The DUF3795 domain-containing protein from Methanomicrobiales presented two kinds of chemistry at one site: helices crowded with charges of both signs, and a neighboring loop with exposed backbone groups and nonpolar side chains. A nanobody had to complement both at once.

Target sequence: MTHLSPLLIAPCGINCGLCIAYLREKNRCPGCRTEDAGSLNAYCARCRLRQCEDRTGEYCYECAGYPCTRLKRLDKRYAKYRTSVLENLREIRERGVAEFVEQEKVRWTCPECGNILSMHRDRCLHCGRTW

Starting nanobody sequence: EVQLLESGGGEVQPGGSLRLSCAASGFTFSDYMMSWYRQAPGKQREWVSVIARSGNTLYAESVKGRFTISRDNAKNTLYLQMSSLRAEDTAVYYCVRRPLKVGDYPSSSEFYWGQGTLVTVKP

All structures were predicted, and the outcomes were computed from them rather than measured. Residues were numbered sequentially along each chain, not by an antibody scheme. Each step mutated the baseline, meaning the best binder up to that point.

Step 1 put aspartate in place of Asn56, a CDR2 residue that lay against target Cys113 and hydrogen-bonded to its backbone. The variant ranked lower than the baseline and was dropped. No reliable complex was predicted, but aspartate lacks the amide's hydrogen-bond donor, which that backbone may have needed.

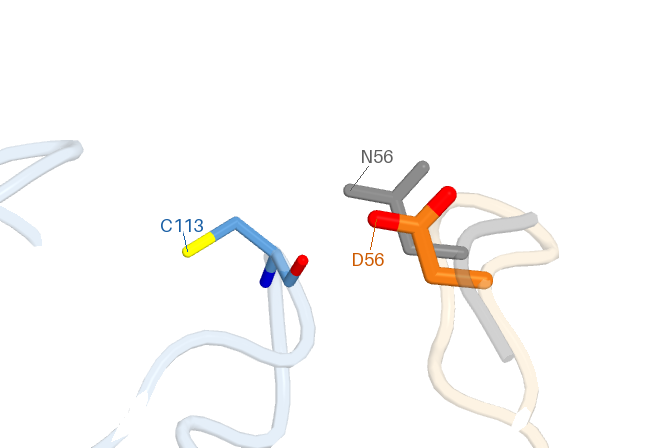
Aspartate in place of Asn56 beside target Cys113, with the old side chain gray, the new one orange and the target blue. The close-ups each come from a single predicted structure, whose polar contacts are dashed; the text goes by what most predictions agree on, which may be fewer bonds.

Step 2 put arginine in place of Tyr105 in CDR3. The tyrosine had rested on target Glu87, Glu91 and Arg107, with hydrogen bonds to Asn88 and Arg107. This mutation scored above the baseline and was carried forward. Arginine still bonded to Asn88 and added a salt bridge to Glu91, which probably outweighed its closeness to the positive Arg107.

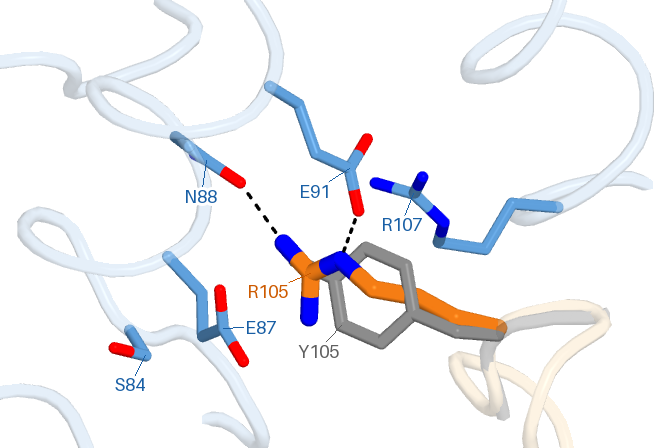
Arginine in place of Tyr105, among target Glu87, Asn88, Glu91 and Arg107.

Step 3 tried tyrosine in place of Ser54, which tied CDR2 to the backbone of target Glu112 through both its own backbone and its hydroxyl. The design ranked far lower and was set aside. Its placement on the target was uncertain; the ring may have been too large for so close an approach.

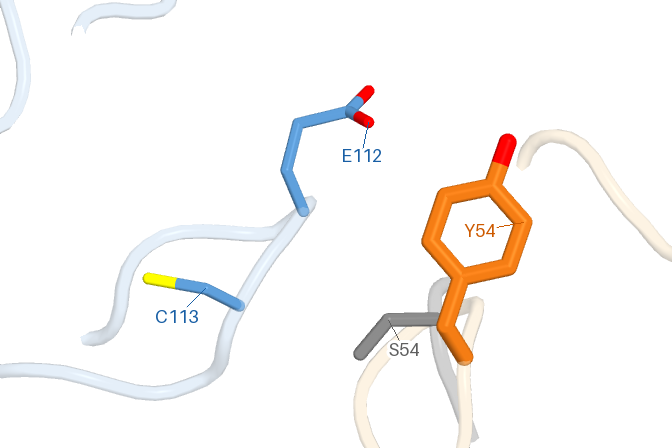
Tyrosine in place of Ser54, near target Glu112 and Cys113.

Step 4 used lysine in place of Arg105, the CDR3 partner of target Asn88, Glu91 and Arg107. It scored below the baseline, so arginine stayed. Lysine formed salt bridges with target Glu87 and Glu91 but lost the bond to Asn88. Positive charge alone apparently could not replace arginine's broad, hydrogen-bonding guanidinium group.

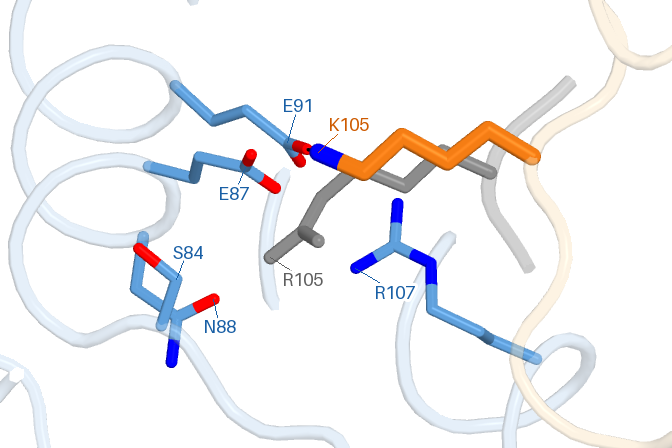
Lysine in place of Arg105, with target Glu87, Asn88, Glu91 and Arg107.

Step 5 introduced arginine in place of Met33, a CDR1 residue nestled against target Thr109 and Pro111. The mutation was computed to be strongly unfavorable and was discarded. No dependable binding geometry emerged, plausibly because a charge had been forced onto a patch suited to nonpolar contact.

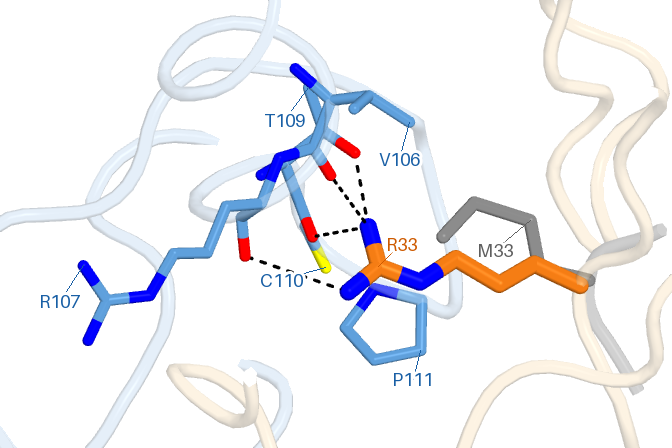
Arginine in place of Met33, near target Val106, Thr109 and Pro111.

Step 6 put tyrosine in place of Arg53 in CDR2. The arginine had paired its backbone with that of target Pro111 and formed a salt bridge with Glu112, although it sat near the target's Arg129. The variant scored far below the baseline and was not kept. The complex could not be modelled with confidence, leaving loss of the salt bridge as a possible cause.

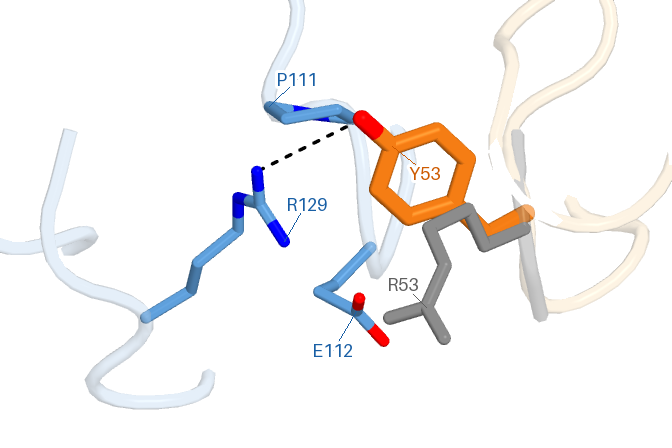
Tyrosine in place of Arg53, with target Pro111, Glu112 and Arg129.

Step 7 tested serine in place of Ala52, whose methyl group in CDR2 touched target Cys113. It ranked lower, and alanine remained. Serine kept that contact and bonded to the backbone of target Glu112, while binder Asn56 and Leu58 gained packing against target Cys113 and Thr109, respectively. These gains did not explain the result, though burying a hydroxyl may have been costly.

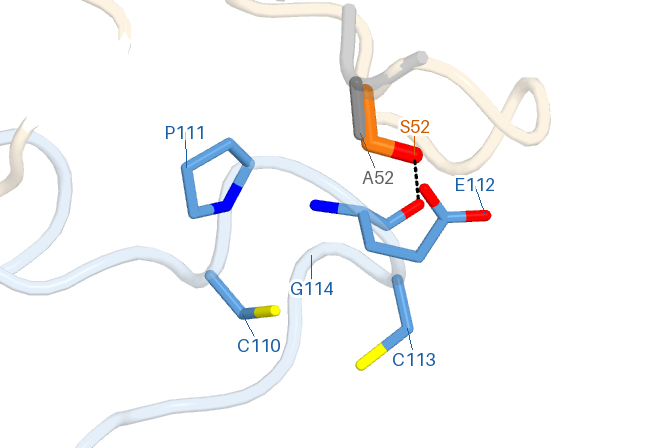
Serine in place of Ala52, beside the target loop from Cys110 to Gly114.

Step 8 combined isoleucine in place of Ser54, glutamate in place of Gly103 and tyrosine in place of Arg105. On the target, the serine had bonded to Glu112, the CDR3 glycine had grazed Arg107, and the arginine had engaged Asn88 and Glu91. The combination scored below the baseline and was dropped. Ile54 kept only the backbone bond of serine's pair, Glu103 formed a salt bridge with target Arg82, and Tyr105 merely leaned on target Arg107. Losing arginine probably contributed, given step 2, but no mutation was isolated here.

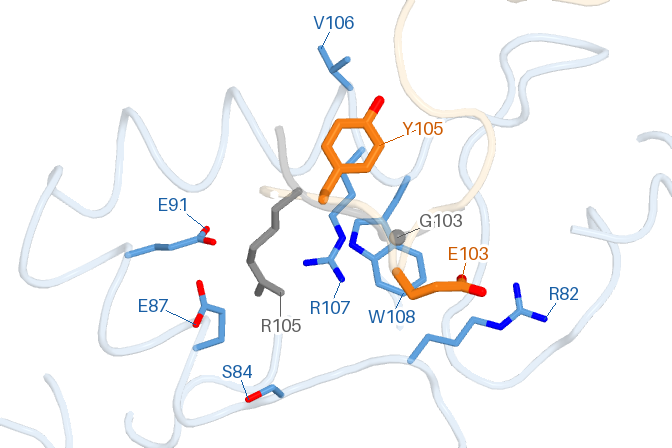
Tyrosine in place of Arg105 and glutamate in place of Gly103, with target Arg82, Glu91 and Arg107.

Step 9 put aspartate in place of the binder's Ser107, a CDR3 residue without a lasting target contact. It ranked about level with the baseline, which was retained. Aspartate found no steady partner either, suggesting that the position mattered little, although binder Trp47 picked up contact with target Gln103.

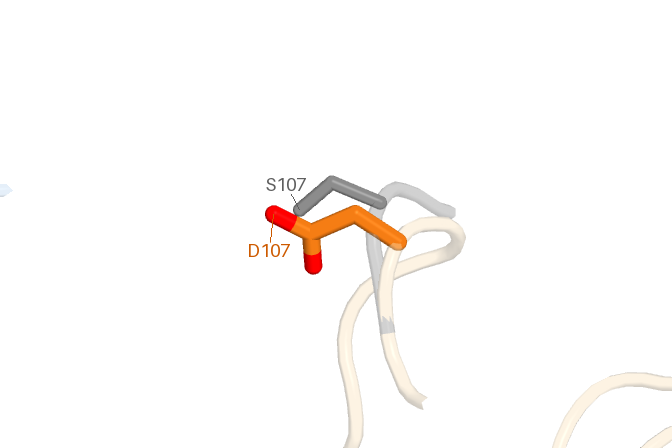
Aspartate in place of Ser107, with no target residue near enough to draw.

Step 10 brought together lysine in place of Arg53, methionine in place of Ser54 and glutamine in place of Arg105. The first two positions had gripped target Pro111 and Glu112, and the third target Asn88 and Glu91. The set was computed to be unfavorable and was left behind. Lys53 preserved the backbone bond and salt bridge, Met54 traded the hydroxyl bond for packing, and Gln105 made only a hydrogen bond to Glu91. The missing hydroxyl or the lost charge at position 105 could have been responsible.

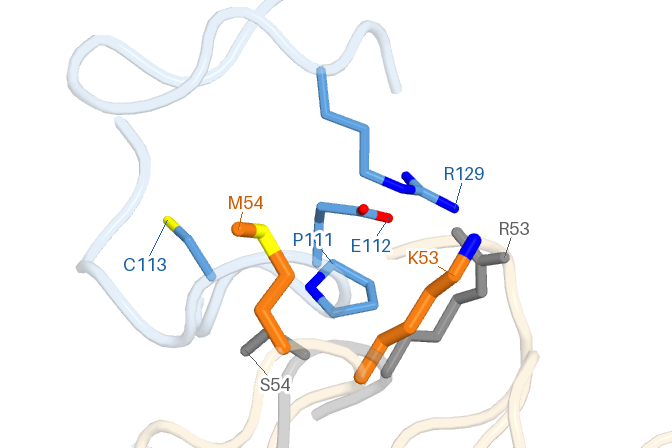
Lysine in place of Arg53 and methionine in place of Ser54, with target Pro111, Glu112 and Cys113.

Step 11 tried glycine in place of Arg105, removing the side chain that reached target Asn88, Glu91 and Arg107. The design ranked far lower and was discarded. It had no trustworthy predicted arrangement; besides giving up those contacts, glycine may have loosened CDR3.

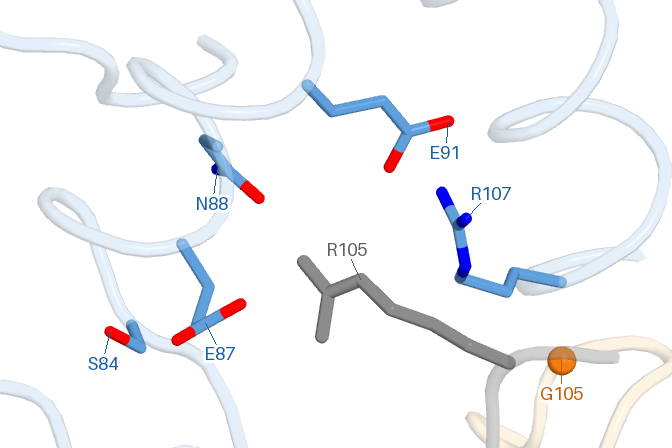
Glycine in place of Arg105, opposite target Asn88, Glu91 and Arg107.

Step 12 combined leucine in place of Ala52 with two CDR3 mutations, tyrosine in place of Arg98 and alanine in place of Pro106. The old residues had, respectively, touched target Cys113, bonded to the backbone of target Val106 and brushed target Gln103. The variant scored far below the baseline and was dropped. With no credible model of the complex, crowding by leucine or tyrosine was only a guess.

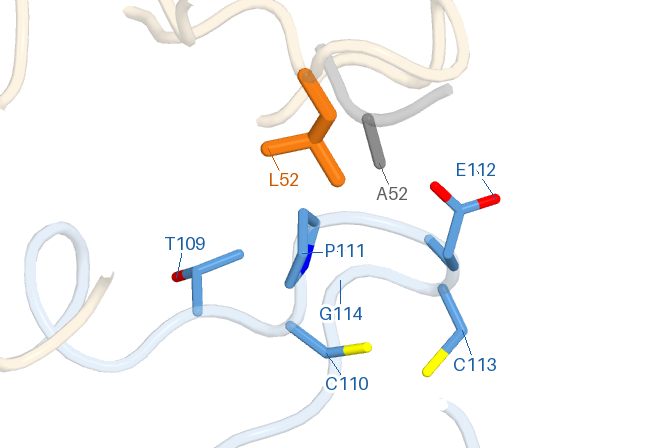
Leucine in place of Ala52, beside target residues Thr109 to Gly114.

Step 13 used isoleucine in place of Leu58, which lay on target Gly114 from CDR2. The mutation was computed to be roughly neutral, and leucine stayed. Isoleucine touched target Thr109 as well as Gly114, so either nonpolar shape seemed adequate.

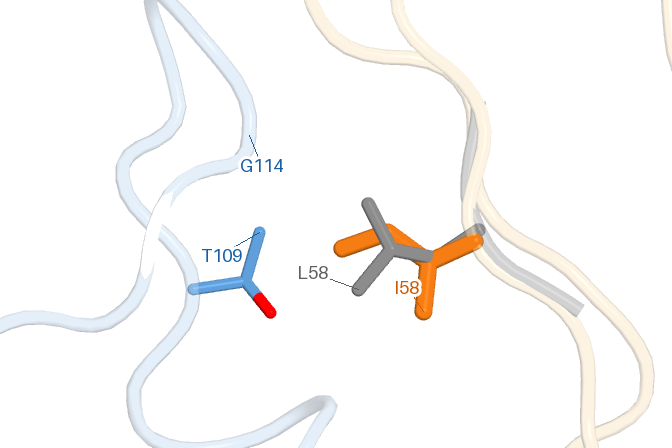
Isoleucine in place of Leu58, with target Thr109 and Gly114.

Step 14 put histidine in place of Arg53, lysine in place of Gly103 and serine in place of Asp104. The arginine had paired with target Glu112, while both CDR3 residues had only skimmed target Arg107. The design ranked far lower and was not kept. Its contacts could not be reliably predicted. A mostly neutral histidine would forfeit the salt bridge and lysine might repel Arg107, but the effects could not be separated.

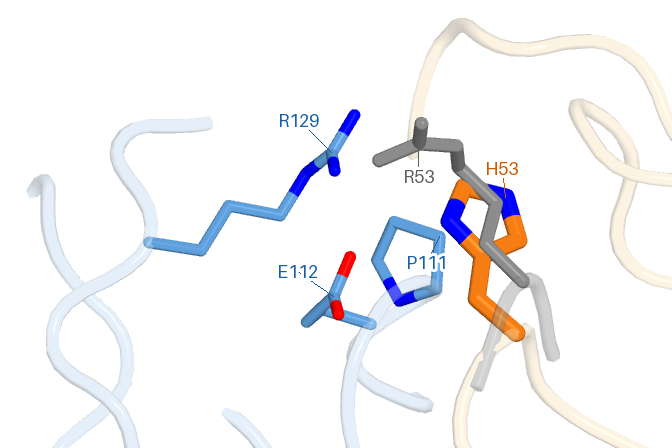
Histidine in place of Arg53, near target Pro111, Glu112 and Arg129.

Step 15 introduced tryptophan in place of Phe111, a CDR3 residue with no consistent target contact. It ranked higher and became the baseline. Tryptophan made only glancing contact with target Gln103 and Val106, but binder Tyr37 gained a hydrogen bond to Gln103. Binder Trp47 and Arg53 also settled against target Lys105 and Pro111, respectively, while binder Arg98 lost its packing against Val106. The larger ring probably acted indirectly, by adjusting how its neighbors met the target.

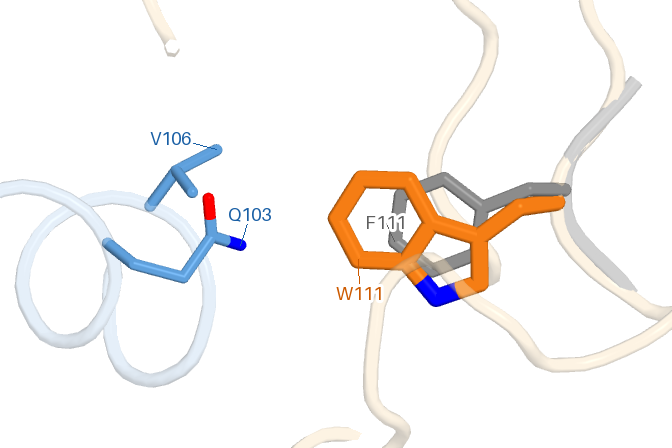
Tryptophan in place of Phe111, near target Gln103 and Val106.

Step 16 altered CDR2 with threonine in place of Ser54, glutamine in place of Asn56 and histidine in place of Leu58. These had contacted target Glu112, Cys113 and Thr109, respectively. The variant scored about even with the baseline and was not adopted. Thr54 kept both of serine's bonds, Gln56 exchanged its hydrogen bond for packing, and His58 bonded to the backbone of target Gly114. Gains and losses may have cancelled.

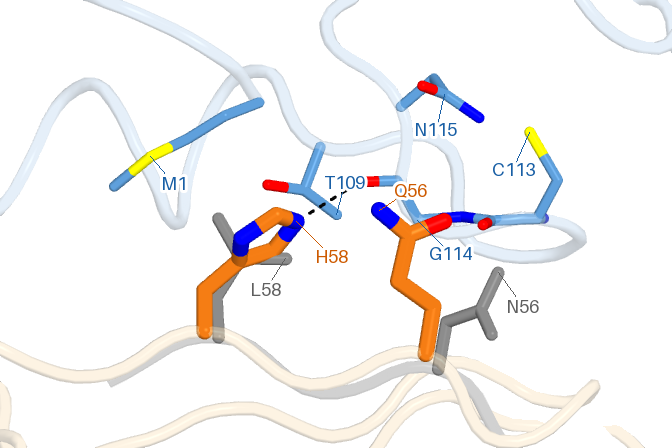
Histidine in place of Leu58 and glutamine in place of Asn56, with target Thr109, Cys113 and Gly114.

Step 17 put lysine in place of Arg105 in the baseline carrying Trp111. Here the arginine bonded to the backbone of target Ser84 as well as to Asn88 and Glu91. The mutation was computed to be strongly unfavorable, and arginine remained. Lysine held Asn88 and Glu91 but missed Ser84, and binder Arg53, Arg98 and Leu100 each lost a contact. Its smaller head group seemed unable to serve as many partners, perhaps shifting the wider interface.

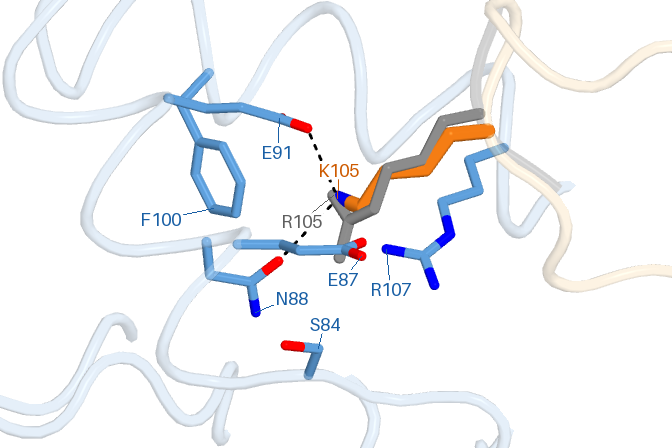
Lysine in place of Arg105, among target Ser84, Glu87, Asn88, Glu91 and Arg107.

Step 18 changed CDR3 with leucine in place of Arg98, proline in place of Val102 and leucine in place of Asp104. On the target, the arginine had bonded to the backbones of Val106, Arg107 and Thr109, the valine had sat among Trp108, Pro111, Leu117 and Trp131, and the aspartate had scarcely reached Arg107. The set scored above the baseline and was kept. Leu98 rested on Val106, Pro102 retained the nonpolar contacts except Trp108 and bonded through its backbone to target Arg82, and Leu104 stayed peripheral. Binder Gly103 gained a backbone bond to target Arg107, although binder Val50 and Leu100 lost packing. A stiffer, more nonpolar loop may have fitted better, but no single mutation could be credited.

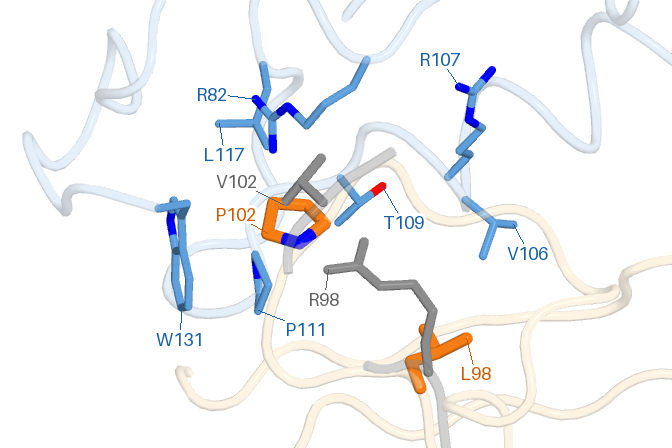
Proline in place of Val102 and leucine in place of Arg98, with target Arg82, Val106, Pro111, Leu117 and Trp131.

The best design overall carried Leu98, Pro102, Leu104, Arg105 and Trp111, from steps 2, 15 and 18. It ranked far higher than the start, and its interface was predicted with confidence.

Final sequence: EVQLLESGGGEVQPGGSLRLSCAASGFTFSDYMMSWYRQAPGKQREWVSVIARSGNTLYAESVKGRFTISRDNAKNTLYLQMSSLRAEDTAVYYCVRLPLKPGLRPSSSEWYWGQGTLVTVKP

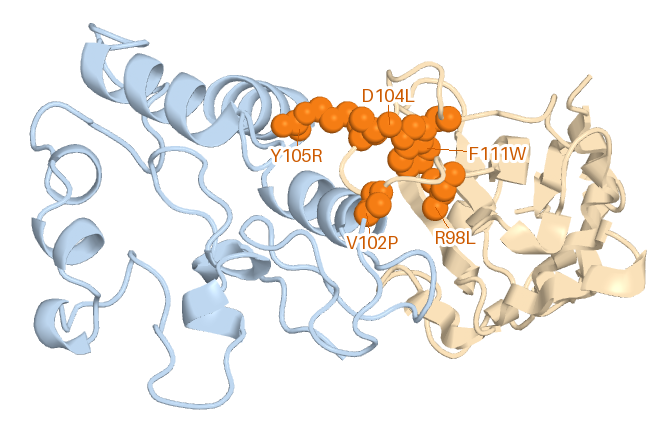
The whole final complex, with the target pale blue, the binder pale orange and side chains that differ from the start as orange spheres.

Against this target, the predictions favored arginine at binder position 105, where it joined target Ser84, Asn88 and Glu91; tyrosine, lysine and glycine all ranked lower. Along the target loop from Thr109 to Gly114, they favored a binder with nonpolar Met33, small Ala52, positive Arg53, a small hydroxyl side chain at 54 and a neutral amide at 56. In CDR3 they preferred tryptophan at 111 and, as a group, Leu98, Pro102 and Leu104, while framework Tyr37, Gln44, Trp47 and Glu61 supported the contact with the target's helices. Binder positions 58 and 107 tolerated the changes tried. The mutations to avoid, by these predictions, were arginine at 33, aspartate at 56, serine at 52 and tyrosine at 53 or 54.